The target is a cyanophage baseplate Pam3 plug gp18 domain-containing protein from Alphaproteobacteria, possibly just one domain of it: MIEIPVIDAPDQELSVVLSDRRCTFRLRYNQTSDRWAFDLALDDQPVLCGRRIVVGRDLFEGLGLGLGILFALGGDDPGRDAFTTGSVRLYHAGLADVAVLSP

The starting binder is a nanobody: QVQLQESGGGLVQAGGSLRLSCAASGRLFILFDMGWYRQAPGKERELVATISPAGNTNYADSVRGRFTIARDNAKNTVYLQMNSLNPEDTAVYYCNARASVESTGRVYDYWGQGTQVTVSS

The predicted pose of the binder on its target:
């Protein structure tokens, strides 16, 4: 499992290889909700727009993409400074990690 | 938010049995070490039992052979079967979910609100 590096910017884009696929994330802070959301493109094809980042949920849930689990850990759902302070961190568990943990 | 809901506590006579359940929210359950802790009045919270994602168990010496922890990953639920209860088992029992990130050394703990177990003599 790896940490996804979120920087101190309210609108940012990053690319990372997850499960041998190029994943491009656009993370945006919403001032009205005091929460973050992300868009996902897979091999440059948009597959998800505007999913809110919440703690303790599979953020890839329902996509059927075979990418493992994307998740946030921390005390509460992330506000503006949560990724900068480290009170919330974003992680990915790959297919090998999930396969070992099967029910 | 990670939410844990305990159930199954109550009043039981010495020598009796109870089964505690803890339902966890969301699919992340399969990534957590699950555990039961207890706190008696005037005492510190103490480990009772843990179960890893792979099913490896660990027990406090005071409960070994009497209590059994099990997990059902399909139902996002962990159980504590408590047999041969005695008055010293009287406590609030808390469900715990722990994620340990080996690469960073960070540990995340989530707790339920607790369920009372009272064992009368």
């Amino acid at each position: 499992m790896i940490e996804i590096p979120v920087i101190d910017a309210p609108d940012q884009e990053l690319s990372v290889v997850l499960s041998d696929r190029r994943c491009t994330f656009r993370l945006r802070y919403n001032q009205t909700s005091d929460r973050w959301a992300f868009d996902l493109a897979l091999d440059d094809q948009p597959v998800l727009c505007g999913r809110r980042i919440v703690v303790g949920r599979d953020l890839f849930e329902g996509l059927g993409l075979g990418l493992g689990i994307l998740f946030a850990l921390g005390g509460d759902d992330p506000g503006r400074d949560a990724f900068t302070t480290g009170s919330v961190r974003l992680y990915h568990a790959g297919l090998a990690d999930v396969a070992v943990l099967s029910p | 938010q990670v939410q844990l809901q305990e159930s199954g506590g109550g009043l039981v006579q010495a020598g009796g049995s109870l089964r505690l359940s803890c339902a966890a929210s969301g699919r992340l359950f399969i990534l957590f070490d699950m555990g039961w802790y207890r706190q008696a009045p005037g005492k510190e919270r103490e480990l009772v039992a843990t179960i890893s994602p792979a099913g490896n168990t660990n027990y406090a010496d005071s409960v070994r052979g009497r209590f059994t922890i099990a997990r059902d990953n399909a139902k996002n639920t962990v159980y504590l079967q408590m047999n041969s209860l005695n008055p010293e088992d009287t406590a609030v029992y808390y469900c715990n979910a722990r994620a340990s990130v080996e690469s960073t050394g960070r540990v995340y703990d989530y707790w339920g609100q607790g369920t009372q177990v009272t064992v009368s003599s």

The site centers on the target's strand residues Ile69, Phe71, Leu73 and Tyr91. Around them lie the Val54 to Gly56 loop, the charged Glu3 and Arg89, and both ends of the chain. Numbering runs sequentially along each chain and follows no antibody scheme. All structures and outcomes here come from computer prediction, not from experiment.

## Step 1: Position 28

Problem: In the nanobody's CDR1 loop, Leu28 rests against the target's Gly56, Arg57, Asp58 and Phe71. What follows from mutating leucine 28 to valine?

Solution: The variant is expected to be a much stronger binder and becomes the running best. Valine keeps only Gly56 and Phe71, but the binder's Val2, Phe32 and Pro53 now reach the target's Val55, Leu73 and Ser102, respectively. A shorter side chain probably lets the nanobody settle closer.

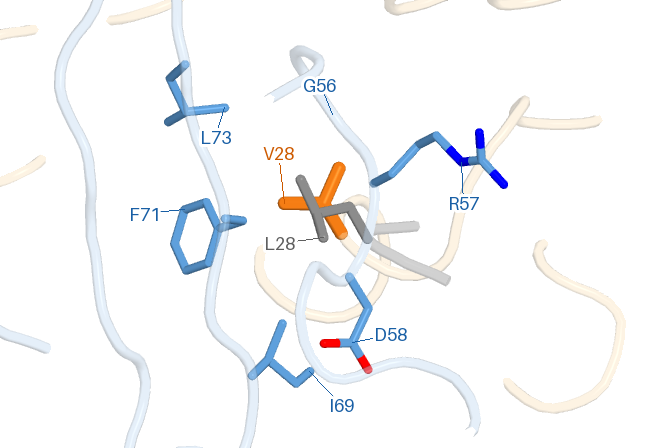
Leucine 28 to valine near target Gly56 and Phe71, with the old side chain gray, the new one orange and the target's residues blue. Dashes in these pictures mark polar contacts in a single prediction; the discussion ignores those that don't recur across predictions.

## Step 2: Position 32

Problem: Phe32, also in CDR1, now leans on the target's Leu73. How does phenylalanine 32 to alanine fare?

Solution: It is a far poorer predicted binder. Alanine makes no lasting contact with the target, and its methyl group is probably too small to fill this hydrophobic space.

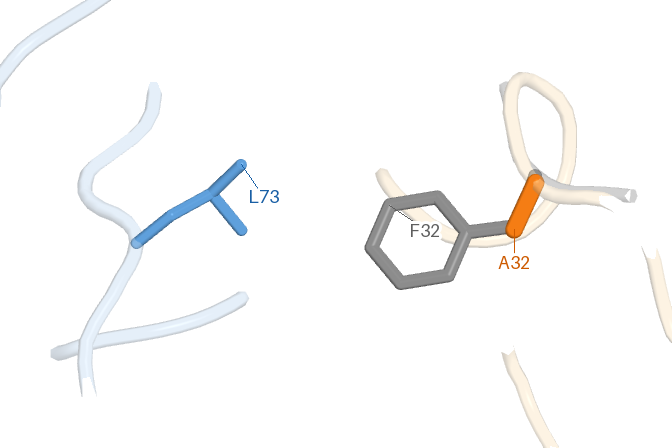
Phenylalanine 32 to alanine beside target Leu73.

## Step 3: Position 108

Problem: In CDR3, Tyr108 lies against the target's Leu73 and Tyr91 and hydrogen-bonds to the latter. What does tyrosine 108 to aspartate do?

Solution: A much weaker binder is expected. Aspartate keeps a hydrogen bond to Tyr91 and forms a salt bridge with target Arg89, but the ring's packing is gone, as are the bonds from binder Pro53 and Asn73 to target Ser102. An ion pair apparently cannot replace that hydrophobic cover.

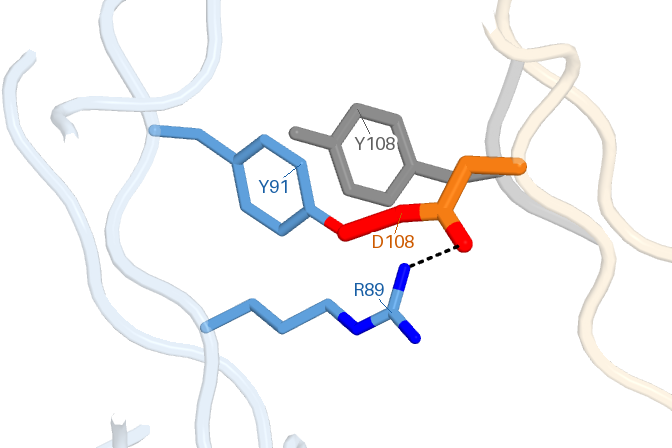
Tyrosine 108 to aspartate near target Arg89 and Tyr91, with the old binder laid onto the new pose.

## Step 4: Position 108 again

Problem: The running best retains Tyr108 against target Leu73 and Tyr91. What about tyrosine 108 to proline?

Solution: This is a much poorer predicted binder, with no reliable placement on the target. Like aspartate, proline lacks the broad aromatic face, and it may also distort the backbone.

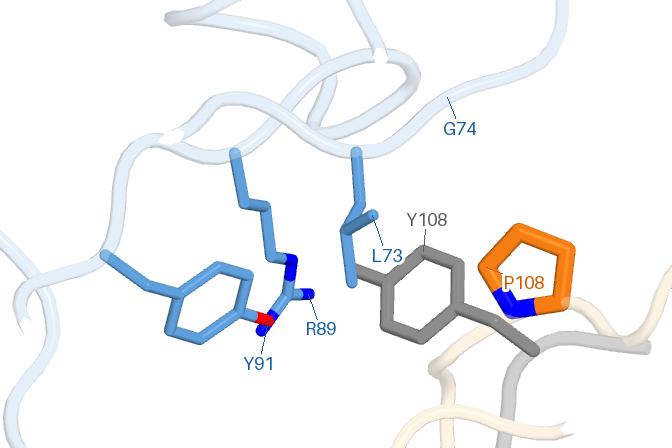
Tyrosine 108 to proline near target Leu73 and Tyr91.

## Step 5: Position 110

Problem: Tyr110 in CDR3 hydrogen-bonds to the backbone of target Gly74. What is the effect of tyrosine 110 to leucine?

Solution: The variant is expected to be a far weaker binder, and its position on the target is uncertain. Leucine cannot make that bond, though the ring's support for CDR3 may matter more.

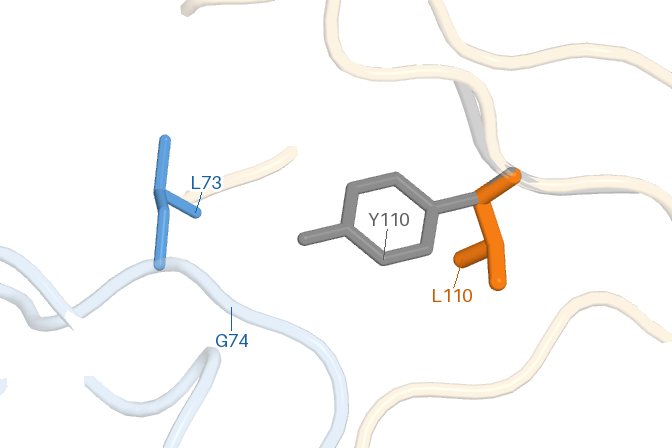
Tyrosine 110 to leucine near target Leu73 and Gly74, with the variant laid onto the earlier pose.

## Step 6: Position 101

Problem: Val101 in CDR3 touches the target's Tyr91. What comes of valine 101 to tyrosine?

Solution: Predicted binding is about the same, so valine stays. The ring spreads across target Met1, Phe71, Leu73 and Tyr91, and binder Gln1 gains a hydrogen bond to target Asp76. Why these additions bring no benefit is unclear.

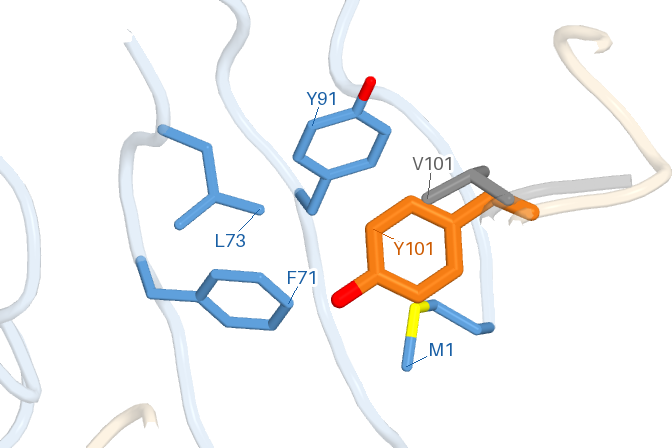
Valine 101 to tyrosine among target Met1, Phe71, Leu73 and Tyr91.

## Step 7: Position 54

Problem: Ala54 in CDR2 only grazes the target's Val100 and Ser102. Does alanine 54 to valine change anything?

Solution: It is an equally good predicted binder, or nearly so, and is not kept. Valine sits more firmly against Val100, but this small hydrophobic contact seems to add little.

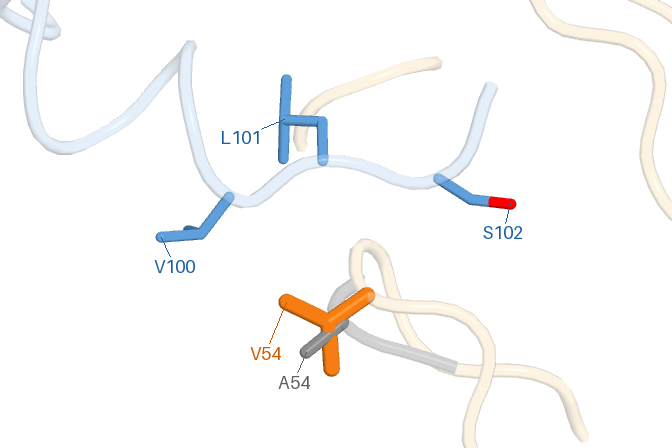
Alanine 54 to valine near target Val100 and Ser102.

## Step 8: Position 28 again

Problem: The binder's Val28 nestles against target Gly56 and Phe71. How does valine 28 to tyrosine turn out?

Solution: It is expected to be a much weaker binder, and no dependable arrangement of the complex emerges. A space that favors valine over leucine probably has no room for an aromatic ring.

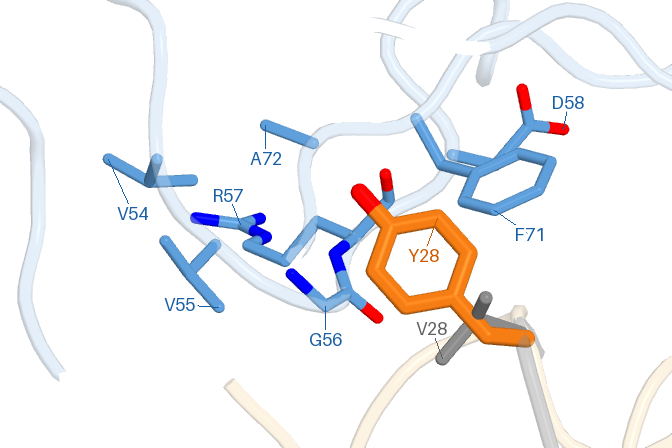
Valine 28 to tyrosine near target Gly56 and Phe71, with the variant laid onto the earlier pose.

## Step 9: Position 30

Problem: Ile30 in CDR1 contacts the target's Ile69 and Leu101. What happens with isoleucine 30 to tryptophan?

Solution: The result is a poorer predicted binder. Tryptophan keeps Leu101 but loses Ile69, while binder Val28 picks up target Arg57 and Asp58 and binder Gln1 bonds to target Asp76. The bulky ring may push CDR1 out of its preferred seat.

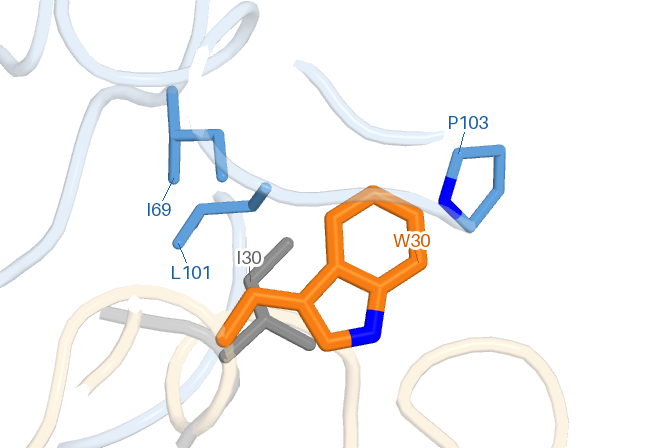
Isoleucine 30 to tryptophan near target Ile69 and Leu101.

## Step 10: Position 27

Problem: Arg27 in CDR1 paired with target Asp58 at the start, but now just brushes target Gly56. What does arginine 27 to leucine bring?

Solution: A far weaker binder is expected, with no trustworthy docking position. So light a contact does not explain this, although a positive charge near Asp58 might help from a distance.

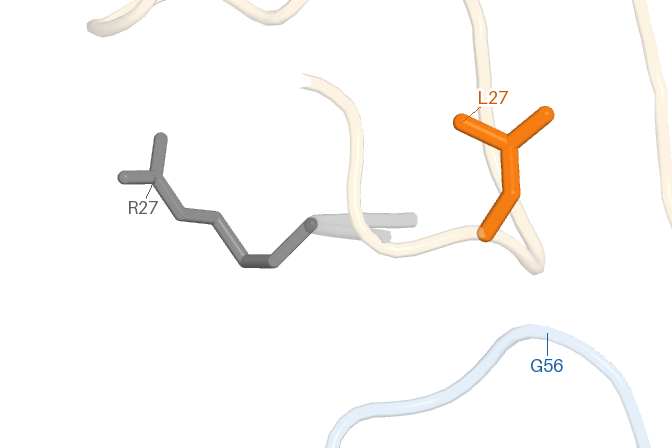
Arginine 27 to leucine near target Gly56, with the variant laid onto the earlier pose.

## Step 11: Position 26

Problem: Gly26 in CDR1 makes only glancing contact with target Gly56. What is the result of glycine 26 to lysine?

Solution: This is a better predicted binder and the new running best. Lysine lies against Gly56, and binder Ala54 settles onto target Val100. Binder Val2 leaves target Val55, and binder Tyr110 loses its bond to target Gly74. The long side chain probably gives CDR1 more surface to lay along the target's loop.

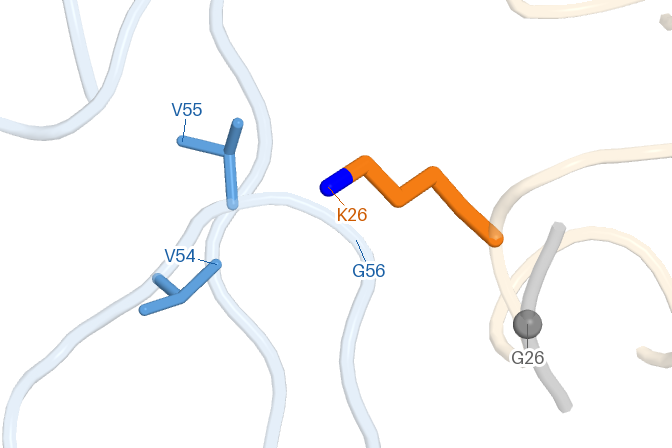
Glycine 26 to lysine beside target Val54, Val55 and Gly56.

## Step 12: Position 53

Problem: Pro53 in CDR2 shares a backbone hydrogen bond with target Ser102. How does proline 53 to leucine compare?

Solution: It is expected to be a much weaker binder. Leucine touches target Leu101, but the Ser102 bond disappears. Binder Arg27, Ala54 and Arg71 also lose contacts with target Gly56, Val100 and Ser102, respectively. Proline's rigid ring likely shapes CDR2 to meet the target's tail.

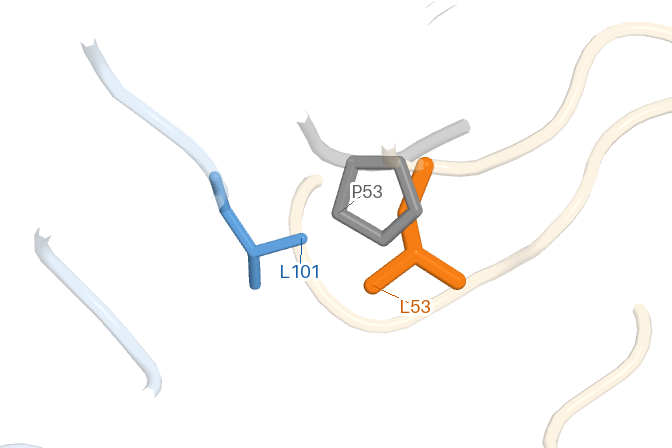
Proline 53 to leucine beside target Leu101.

## Step 13: Position 99

Problem: Ala99 in CDR3 has no consistent contact with the target. What follows from alanine 99 to leucine?

Solution: The variant is expected to be a stronger binder and takes over as the running best. Leucine reaches target Met1 and Phe71, apparently filling a hydrophobic gap. Binder Val101 and Ser103 also engage Met1, and binder Pro53 adds a hydrogen bond to target Ser102.

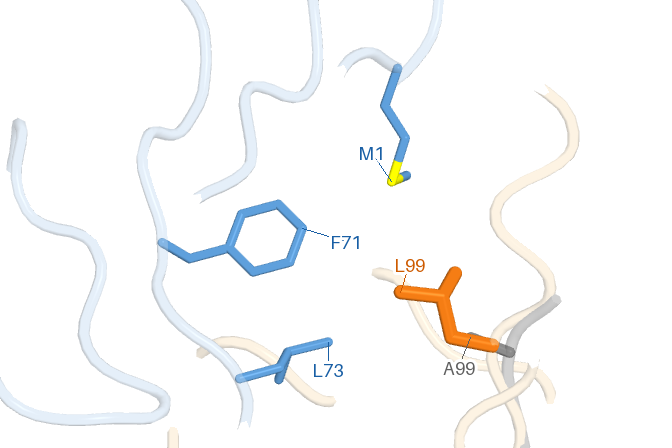
Alanine 99 to leucine among target Met1, Phe71 and Leu73.

## Step 14: Position 54 again

Problem: The binder's Ala54 now rests on target Val100, and its backbone bonds to target Ser102. What about alanine 54 to tryptophan?

Solution: This is a far poorer predicted binder. Tryptophan still touches Val100, but binder positions 53 and 54 lose their bonds to Ser102, and binder Leu31 loses target Leu101. Valine was tolerated earlier, so the much larger ring probably pries the target's tail away.

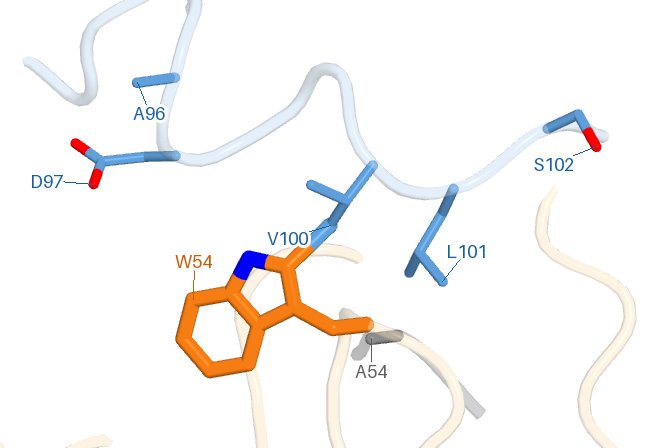
Alanine 54 to tryptophan near target Val100, Leu101 and Ser102.

## Step 15: Position 31

Problem: Leu31 in CDR1 sits among the target's Ile69, Phe71, Ala93 and Leu101. What does leucine 31 to methionine do?

Solution: A weaker binder is expected. Methionine keeps the other neighbors but misses Ala93, and binder Leu99 loses target Phe71. Branched leucine seems to fill this hollow better than a slender, flexible chain.

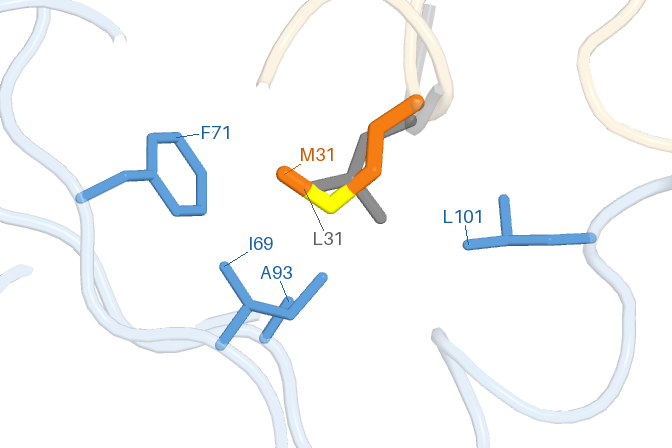
Leucine 31 to methionine among target Ile69, Phe71, Ala93 and Leu101.

## Step 16: Position 28 revisited

Problem: The binder's Val28 now touches target Gly56, Phe71 and Leu73, with a backbone hydrogen bond to Gly56. How does valine 28 to leucine, restoring the starting residue, fare alongside Lys26 and Leu99?

Solution: It is a much poorer predicted binder. Leucine still touches Gly56 and Phe71, but loses Leu73, and binder positions 27 and 28 both lose their backbone bonds to Gly56. The extra length probably holds the backbones apart, in keeping with steps 1 and 8.

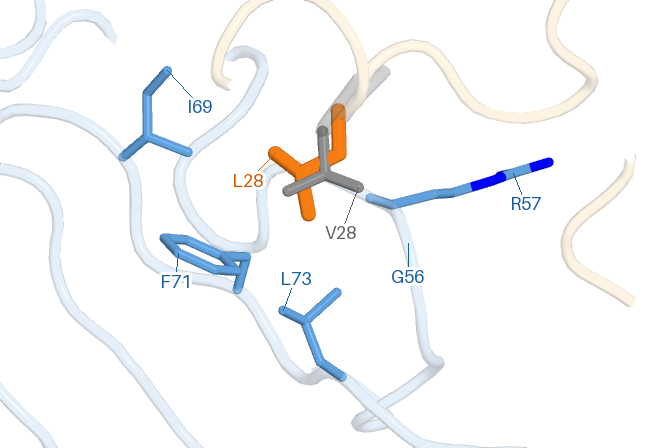
Valine 28 to leucine near target Gly56, Phe71 and Leu73.

## Step 17: Position 110 again

Problem: The binder's Tyr110 now only skims target Leu73 and Gly74. What comes of tyrosine 110 to lysine?

Solution: The variant is expected to be a far weaker binder, and the prediction cannot place it with confidence. The faint contacts do not account for this. Since leucine fared similarly, the ring may help shape the nanobody itself.

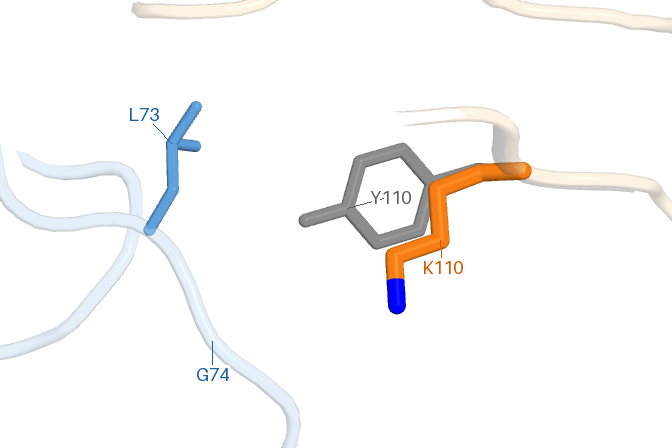
Tyrosine 110 to lysine near target Leu73 and Gly74, with the variant laid onto the earlier pose.

## Step 18: Position 32 again

Problem: The binder's Phe32 still leans on target Leu73. What is the effect of phenylalanine 32 to methionine?

Solution: Predicted binding hardly changes, and phenylalanine stays. Methionine makes only light contact with Leu73. Together with the alanine result, this suggests that hydrophobic bulk matters here more than aromaticity.

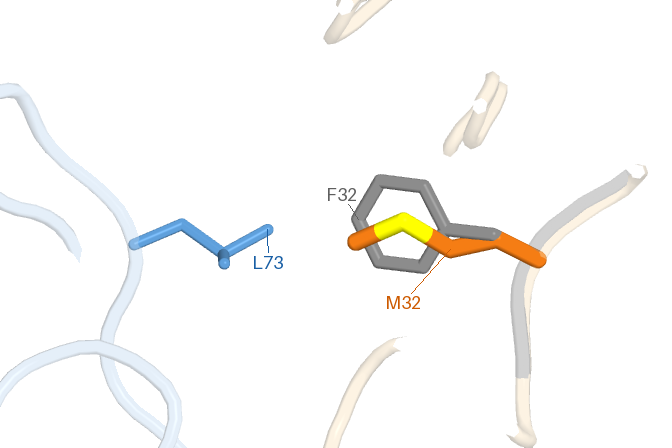
Phenylalanine 32 to methionine beside target Leu73.

## The resulting design

The overall best comes from step 13 and carries leucine 28 to valine, glycine 26 to lysine and alanine 99 to leucine. It is expected to be a much stronger binder than the start, and its interface is modelled with confidence.

Its sequence is: QVQLQESGGGLVQAGGSLRLSCAASKRVFILFDMGWYRQAPGKERELVATISPAGNTNYADSVRGRFTIARDNAKNTVYLQMNSLNPEDTAVYYCNARLSVESTGRVYDYWGQGTQVTVSS

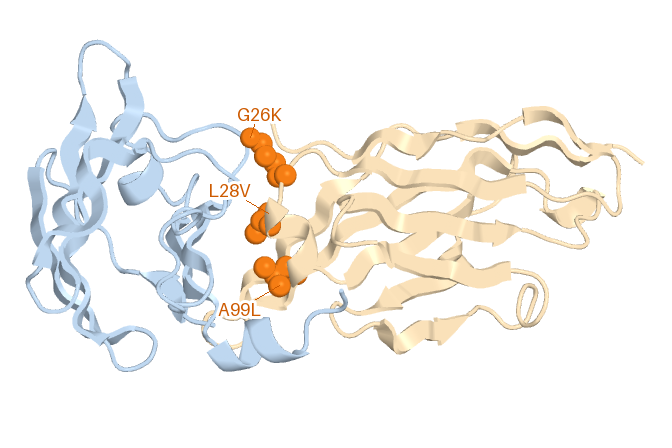
The final complex, with the target pale blue, the binder pale orange and the side chains that differ from the start as orange spheres.

## What this target wants

The predictions favor well-fitted hydrophobic cover for the target's Met1, Ile69, Phe71, Leu73 and Tyr91. On the binder, that means compact valine at 28, leucine at 31 and 99, phenylalanine or methionine at 32, and tyrosine at 108. Isoleucine is preferred to tryptophan at 30, while 101 accepts valine or tyrosine.

At the edges, they favor close backbone pairing. Binder Arg27 and Val28 bond to target Gly56, with Lys26 alongside reaching the backbone of target Val55. Binder Pro53 and a small residue at 54 meet target Ser102. Binder Arg106 pairs with target Glu3, although its contribution is untested.

The predictions disfavor extra bulk at binder positions 28, 30 and 53, a large ring at 54, shrinking 32 to alanine, and trading the ring at 108 for a salt bridge. They also favor keeping Arg27 and Tyr110, whose side chains appear to matter more than their contacts suggest.